# A helical minibinder against a Megalodesulfovibrio gigas putative thioesterase

The binder covered a long surface of the target, a putative thioesterase superfamily protein from Megalodesulfovibrio gigas. Strand residues and a neighbouring helix formed the middle of this surface, with loops at either end. The binder, 91 residues long, lay across it with two helices.

Target sequence: MVMSHQMLPEDANPYGSVHGGVILKHIDTTGGVAAMRHARTNVVTASIDRVDFLKPVRVGDLAIFTARLEYAGRTSMDVSVSVIGEDLITGRTQHCAQAMLTYVALDRDGHPIPVPPLLLETDEERQRSEAAAARRKRSAEDKKATRQRG

Starting binder sequence: DKELIEALIQLDFLESLLEFFENRKRFFERMLRAVEKALKNSPGGSGDKLKDFKNRIKLLKRIIKKIDNKIEAAEFMIEEQKKYIEELENQ

A model of the two together, with the target as the first chain:
Amino acid sequence: MVMSHQMLPEDANPYGSVHGGVILKHIDTTGGVAAMRHARTNVVTASIDRVDFLKPVRVGDLAIFTARLEYAGRTSMDVSVSVIGEDLITGRTQHCAQAMLTYVALDRDGHPIPVPPLLLETDEERQRSEAAAARRKRSAEDKKATRQRG
Amino acid sequence: DKELIEALIQLDFLESLLEFFENRKRFFERMLRAVEKALKNSPGGSGDKLKDFKNRIKLLKRIIKKIDNKIEAAEFMIEEQKKYIEELENQ
């Protein structure tokens, strides 16, 4: 899922780069669209598991938000979003941000509902899905260990 | 200077991230209150319906706790970033 926006002067912080809030809004929107297209229902953002702000996006740049569904659980989806800033004059690009978000599918009444399984068409997709599953398992084990130690 | 400007931009990102988490927390808190009210006002549900409400409440509380942890971490990073900026301003 790819969404692109030219960043406008009203999006600027005082230093000529795009406000982080604008970037986060587009990250969440693009990730949400990818999750909604998979689930074909409303979704809500349950967490942002990681956000790396690597370089500022400049006013006037084309900001390219690329969302990819990395993992589908029973009612939840992990979506990665990358942010590329493109200088429209030179065509040069830079990786500005990277995020991992968790979305939950909801019915009209706000109940979590099952999502379709993720179709894994390439070895790369399978490897990423397995890595995402391992991260979720390790996180659950870390919480269990912390609770037992007290 | 360039280092100071980059540090200020990073602070902007961290503050924006904190605001994002706070907004998400408010969203799930509203949802939690709505589910709790629906459970309290239920005209007497079956055991399966009661379990569903209780499971939803547990899930929402878990989500809110995860967001609280992210808020605390973001607040710490913001404080550390402000100290760094102050050091740069005193050079």

All structures and effects described here came from computation, and none from experiment. Each design was made from, and compared with, the best sequence up to that point, called the template.

## R56W

The R56W variant showed better predicted binding. In the binder's second helix, Arg56 had hydrogen-bonded to target His111 and rested against it. Trp56 lay against target Leu106, His111 and Pro112 and formed a hydrogen bond to the backbone of Gly110. The broad indole ring probably suited this loop because it covered more surface while still offering a hydrogen-bond donor. R56W entered the template.

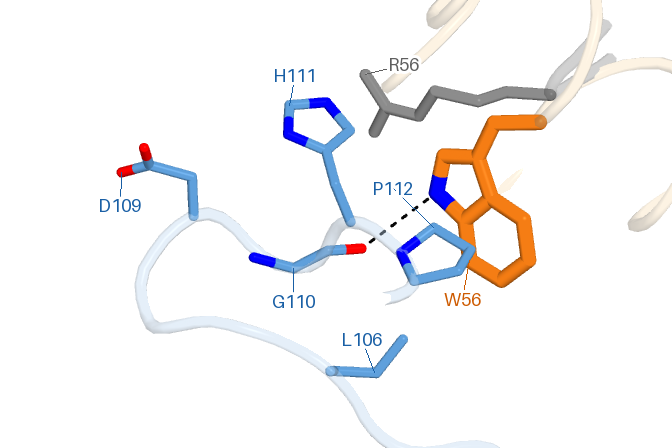
R56W beside target Leu106, Gly110, His111 and Pro112, with the old side chain in gray, the new one in orange and target residues in blue. Here and below, any dashes link polar atoms that lie close in one sampled model; a bond that most other predictions lack is treated as absent in the text.

## L8F + D12N + K70N

Under L8F + D12N + K70N, predicted affinity moved sharply downward. Binder Phe8 touched target Tyr15, as leucine had. Asn12, however, lost the aspartate's hydrogen bonds to target His19 and the Gly20 backbone, and the shorter Asn70 lost the lysine's hold on target Asp49. Binder Arg24 and Phe28 also gave up contacts with target Thr45. The loss of polar contacts on both helices may explain the drop, though no single change could be blamed.

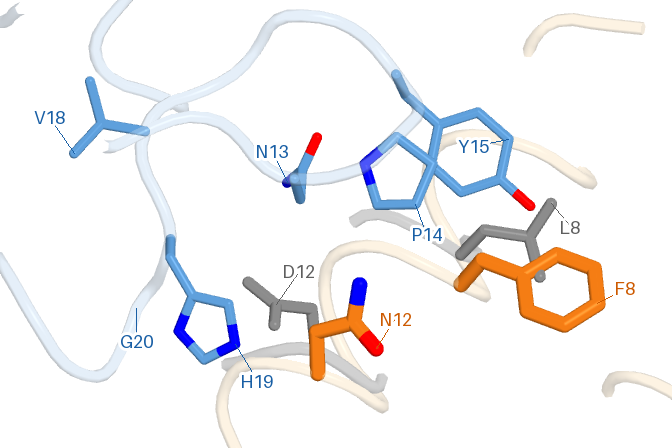
D12N and L8F near target Asn13, Tyr15, His19 and Gly20.

## L60F + I67L + Y84R

Once L60F + I67L + Y84R was introduced, the design became a tighter binder in the prediction. Binder Leu60 had made no consistent contact, whereas Phe60 reached target Pro112. Leu67 only grazed the target, much as isoleucine had, and position 84 stayed out of contact. Binder Met31 gained target Gly110, while Ser16, Arg24 and Trp56 lost interactions with target Gly20, Thr45 and Leu106, respectively. Aromatic rings pack well against proline, making Phe60 a plausible contributor, although it was not tested alone. All three changes were carried forward.

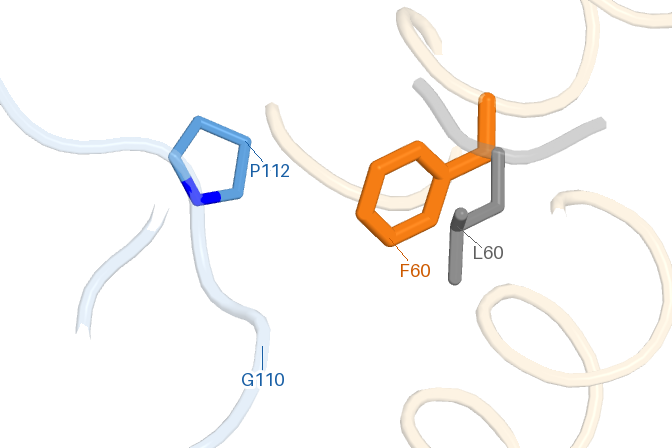
L60F beside target Gly110 and Pro112.

## L17A + F20I + R24F

The modelled affinity of the L17A + F20I + R24F variant, set against the template, came out far behind. Binder Leu17 had nestled against target Leu24 and Val51, while alanine scarcely reached Leu24. Binder Phe20 had spanned target Asp28, Thr45 and Ile48, but isoleucine met only Leu24. The new Phe24 kept target Thr45 and added Ile48, apparently too little to offset the thinner packing in the middle of the first helix.

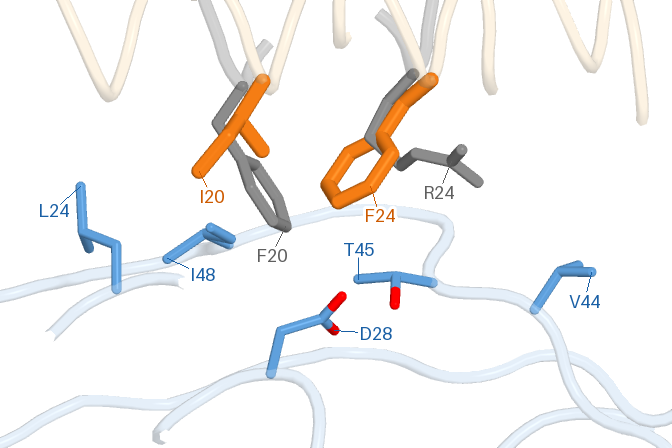
F20I and R24F among target Leu24, Asp28, Thr45 and Ile48.

## E6F

In models of the complex, the E6F variant bound about as favorably as the template. Binder Glu6 had no lasting contact, while Phe6 lay along target Phe53, Leu54, Lys55 and Pro56. Meanwhile, binder Asp12 lost its hydrogen bond to target His19. The extra surface covered brought no clear benefit, and the template stayed as it was.

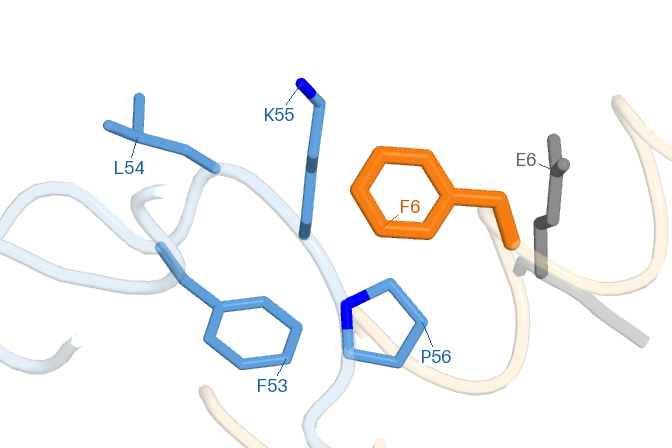
E6F alongside target Phe53, Leu54, Lys55 and Pro56.

## D12N

For D12N, the prediction was a neutral change. Like aspartate, binder Asn12 sat against target His19 and hydrogen-bonded to it and to the Gly20 backbone. The negative charge therefore seemed dispensable. This also suggested that the earlier drop with L8F + D12N + K70N involved the accompanying changes, although that design had a different template. D12N was not kept.

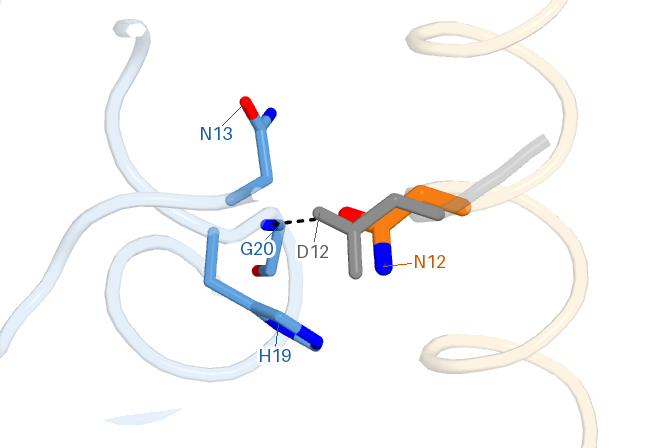
D12N beside target Asn13, His19 and Gly20.

## S16P + K58V + I63S

The S16P + K58V + I63S variant showed much poorer predicted binding. Binder Ser16 had hydrogen-bonded to the backbone of target Gly21. Proline still touched that glycine, but it cannot donate a hydrogen bond and tends to distort helices. Binder Ser63 lost most of the isoleucine's contact with target Ala46, and position 58 remained off the interface. Either the proline or the lost hydrophobic packing could have accounted for the decline.

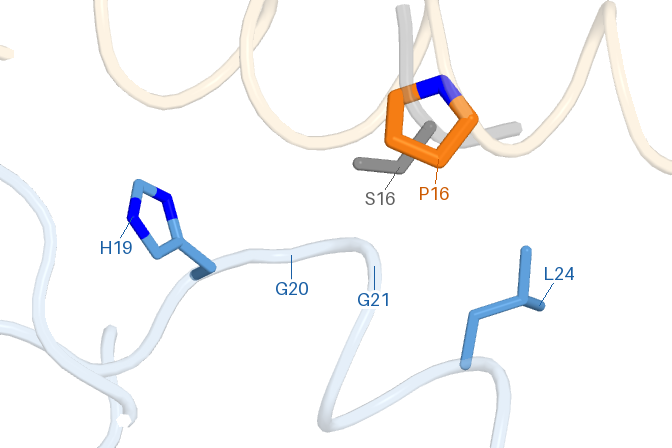
S16P near target His19, Gly20, Gly21 and Leu24.

## K37Q + K66H + N69D

Under K37Q + K66H + N69D, computed affinity hardly moved. Binder Lys66 had leaned on target Ser47 and formed a salt bridge with Asp49. His66 hydrogen-bonded to both, so one polar arrangement may have stood in for another. Binder positions 37 and 69 had no stable contact before or after, and Asp12 lost its bond to target His19. The changes were not adopted.

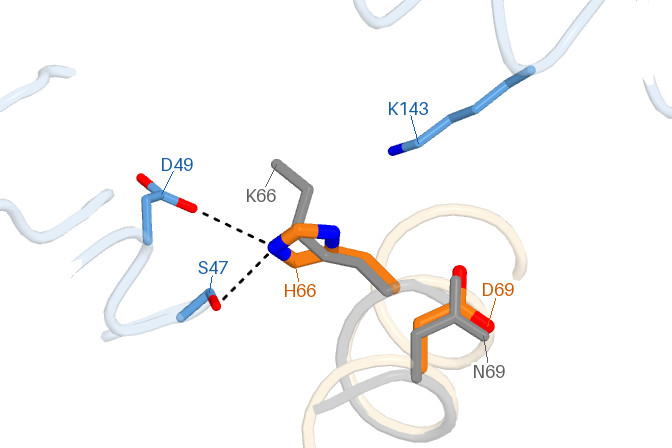
K66H and N69D with target Ser47, Asp49 and Lys143.

## L8I

Once L8I was introduced, the binder was predicted to be neither tighter nor weaker. Binder Ile8 met target Tyr15 just as leucine had, consistent with their similar size and hydrophobicity. The bond from binder Asp12 to target His19 again disappeared at no evident cost. The template retained Leu8.

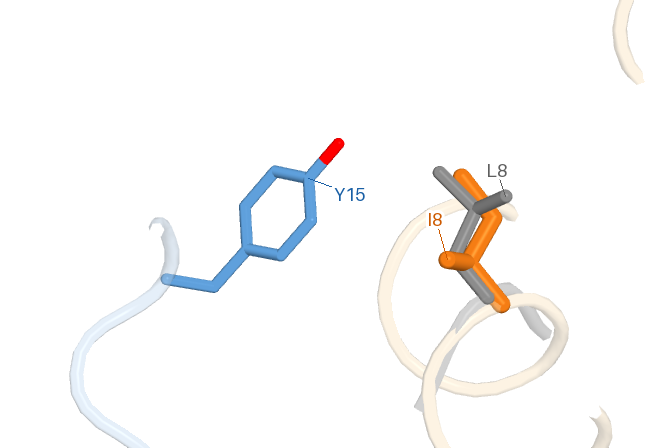
L8I next to target Tyr15.

## L8Y + L17F + L67Y

The predicted affinity of the L8Y + L17F + L67Y variant came out far behind the template's. Binder Tyr8 lost target Tyr15. Phe17 kept target Leu24 and Val51 and added Phe53, while Tyr67 hydrogen-bonded to the target backbone at Thr45, Ala46 and Ser47. Despite these and other gains, binder Phe13 lost target Leu24 and Val51, and binder Arg24 lost target Thr45. The larger rings may have disturbed a fit that mattered more than the contacts they added.

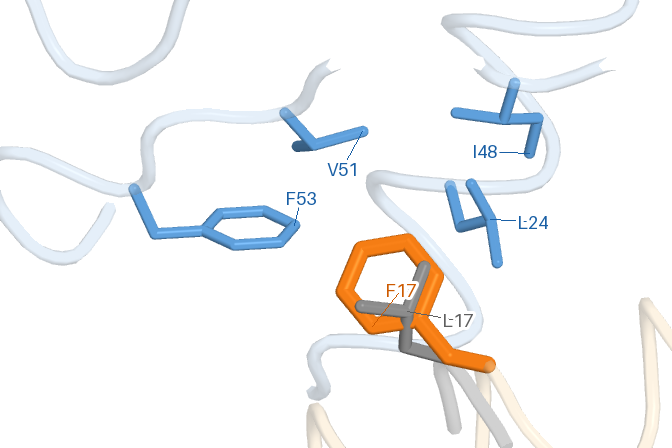
L17F among target Leu24, Ile48, Val51 and Phe53.

## F27W + I63A + L67M

In the modelled complex, the F27W + I63A + L67M variant bound far less favorably than the template. Binder Trp27 kept target Val44 and added Leu106, Met67 settled on target Ser47, and binder Arg24 gained a salt bridge with target Asp28. The clear loss was at binder position 63, where alanine no longer reached target Ala46. Both designs that shortened Ile63 thus fared badly, hinting that its bulk mattered, but neither isolated it.

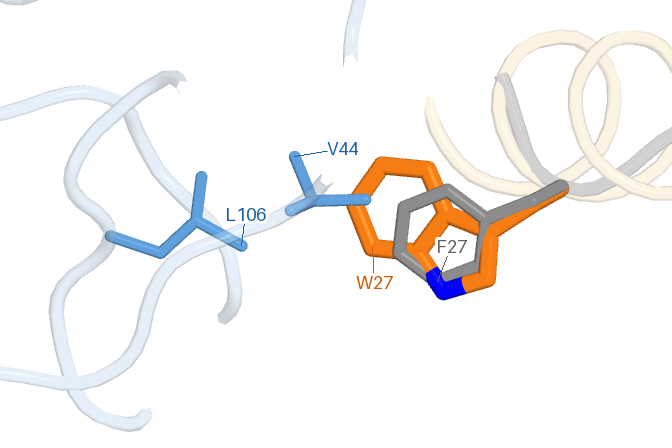
F27W beside target Val44 and Leu106.

## L17K + V35I + K70L

For L17K + V35I + K70L, the prediction was a setback. Binder Lys17 kept target Val51 but lost Leu24, and it brought a charge to a hydrophobic patch. Leu70 could not reproduce the lysine's hydrogen bond to the backbone of target Asp49. These costs probably outweighed the new contacts of binder Ile35 with target His111 and binder Ser16 with target Gly20.

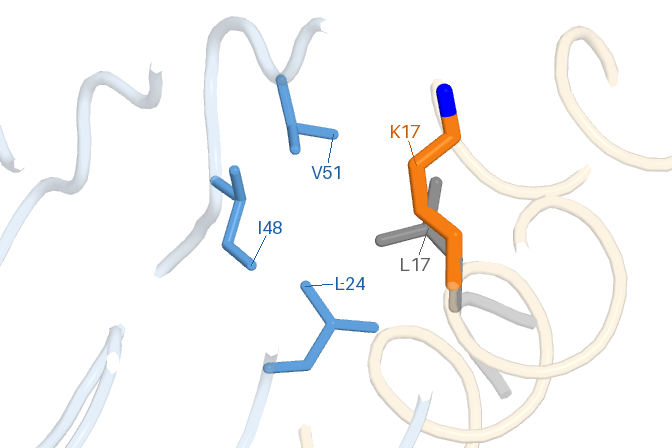
L17K near target Leu24, Ile48 and Val51.

## F20L + R24K + L59F

The F20L + R24K + L59F variant showed poorer computed binding. Binder Leu20 retained target Ile48 but fell short of Asp28 and Thr45. Lys24 stayed on target Thr45 and added a salt bridge with Asp28. Binder Phe59 kept target Pro112 and reached Val104, but its neighbour Phe60 lost that proline. Reduced coverage at position 20 and crowding around the proline were both possible causes.

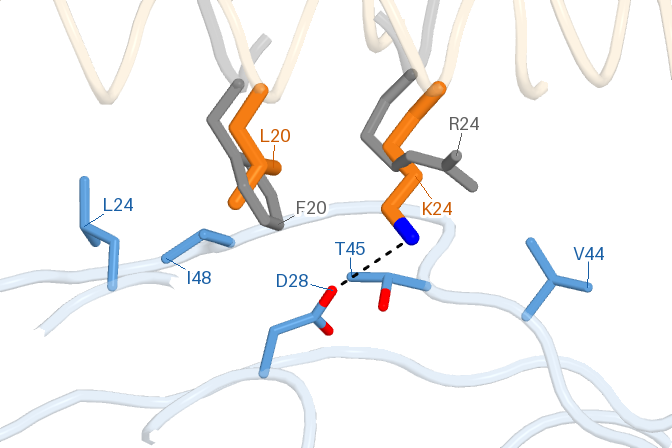
F20L and R24K with target Leu24, Asp28, Thr45 and Ile48.

## F13M + F28Q + W56G

Under F13M + F28Q + W56G, expected affinity moved steeply downward, and the binder shifted on the target. Binder Met13 kept target Phe53 and gained Gly20 but lost Leu24 and Val51. Binder Phe28 had covered target Val44, Thr45 and Ala46, a strand that glutamine only brushed. Gly56 gave up the tryptophan's packing against target His111 and Pro112. Removing aromatic rings from widely spaced sites probably left too little to hold the binder in place.

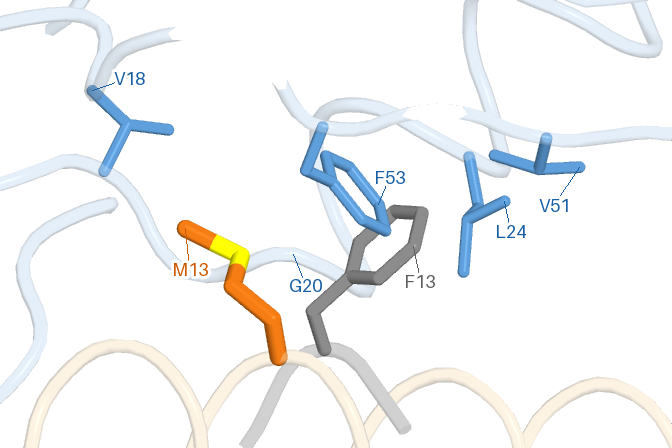
F13M among target Gly20, Leu24, Val51 and Phe53.

## E6F + A38E + G45A

Once E6F + A38E + G45A was introduced, the binder was predicted to bind more tightly. None of these binder positions had been in regular contact with the target. Phe6 now lay against target Phe53, Lys55 and Pro56, Glu38 hydrogen-bonded to target His111, and Ala45, in the binder's loop, remained out of contact. Binder Gln10 also reached target Phe53, and binder Arg24 regained its bond to the target Thr45 backbone. Since E6F alone had been neutral on this template, the gain presumably required A38E, G45A or both, perhaps together with Phe6. All three changes were kept.

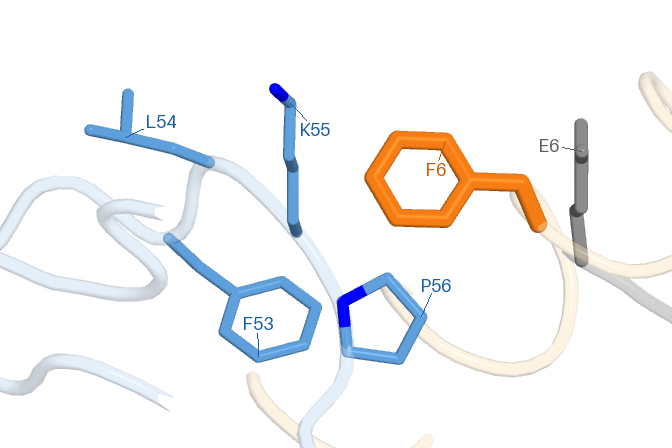
E6F with target Phe53, Leu54, Lys55 and Pro56.

## E6F + A38E + G45A + R56W + L60F + I67L + Y84R

The best design combined these seven changes and was predicted to bind far better than the starting sequence, with a confidently modelled interface.

Final binder sequence: DKELIFALIQLDFLESLLEFFENRKRFFERMLRAVEKELKNSPGASGDKLKDFKNWIKLFKRIIKKLDNKIEAAEFMIEEQKKRIEELENQ

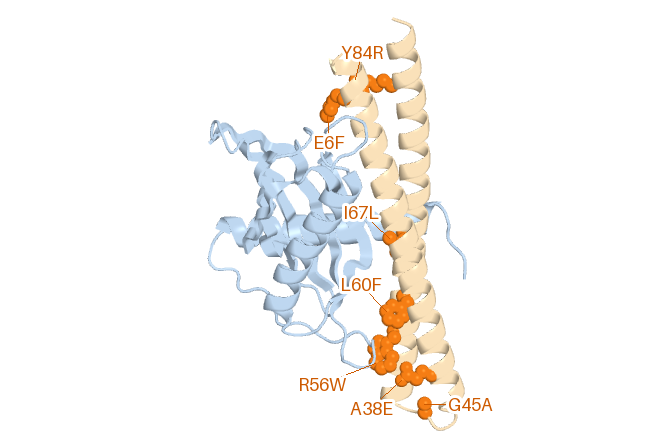
The whole final complex, with the target in pale blue, the binder in pale orange and side chains that differ from the start as orange spheres.

## What the target wanted from a binder

The predictions favored a continuous hydrophobic face on the binder's first helix: Phe13 and Leu17 against target Leu24 and Val51, Phe20 across target Asp28, Thr45 and Ile48, and Phe28 over target Val44 to Ala46. On the second helix they favored aromatic rings at positions 56 and 60 around target Pro112, and a bulky aliphatic side chain at 63 against target Ala46. Only Trp56 was shown to improve the prediction on its own.

Polar side chains completed the favored interface, with binder Asp12 and Ser16 bonding to the target backbone at Gly20 and Gly21, Lys66 and Lys70 meeting target Asp49, and Glu38 meeting target His111. The binder tolerated Ile8, Asn12 and, in combination, His66.

The predictions disfavored designs that shrank the central hydrophobic side chains, put proline at 16 or lysine at 17, replaced Lys70, or placed aromatic rings at 8, 17 and 67 together. These cautions all came from combined changes, in which added hydrogen bonds or salt bridges did not make up for what was lost elsewhere.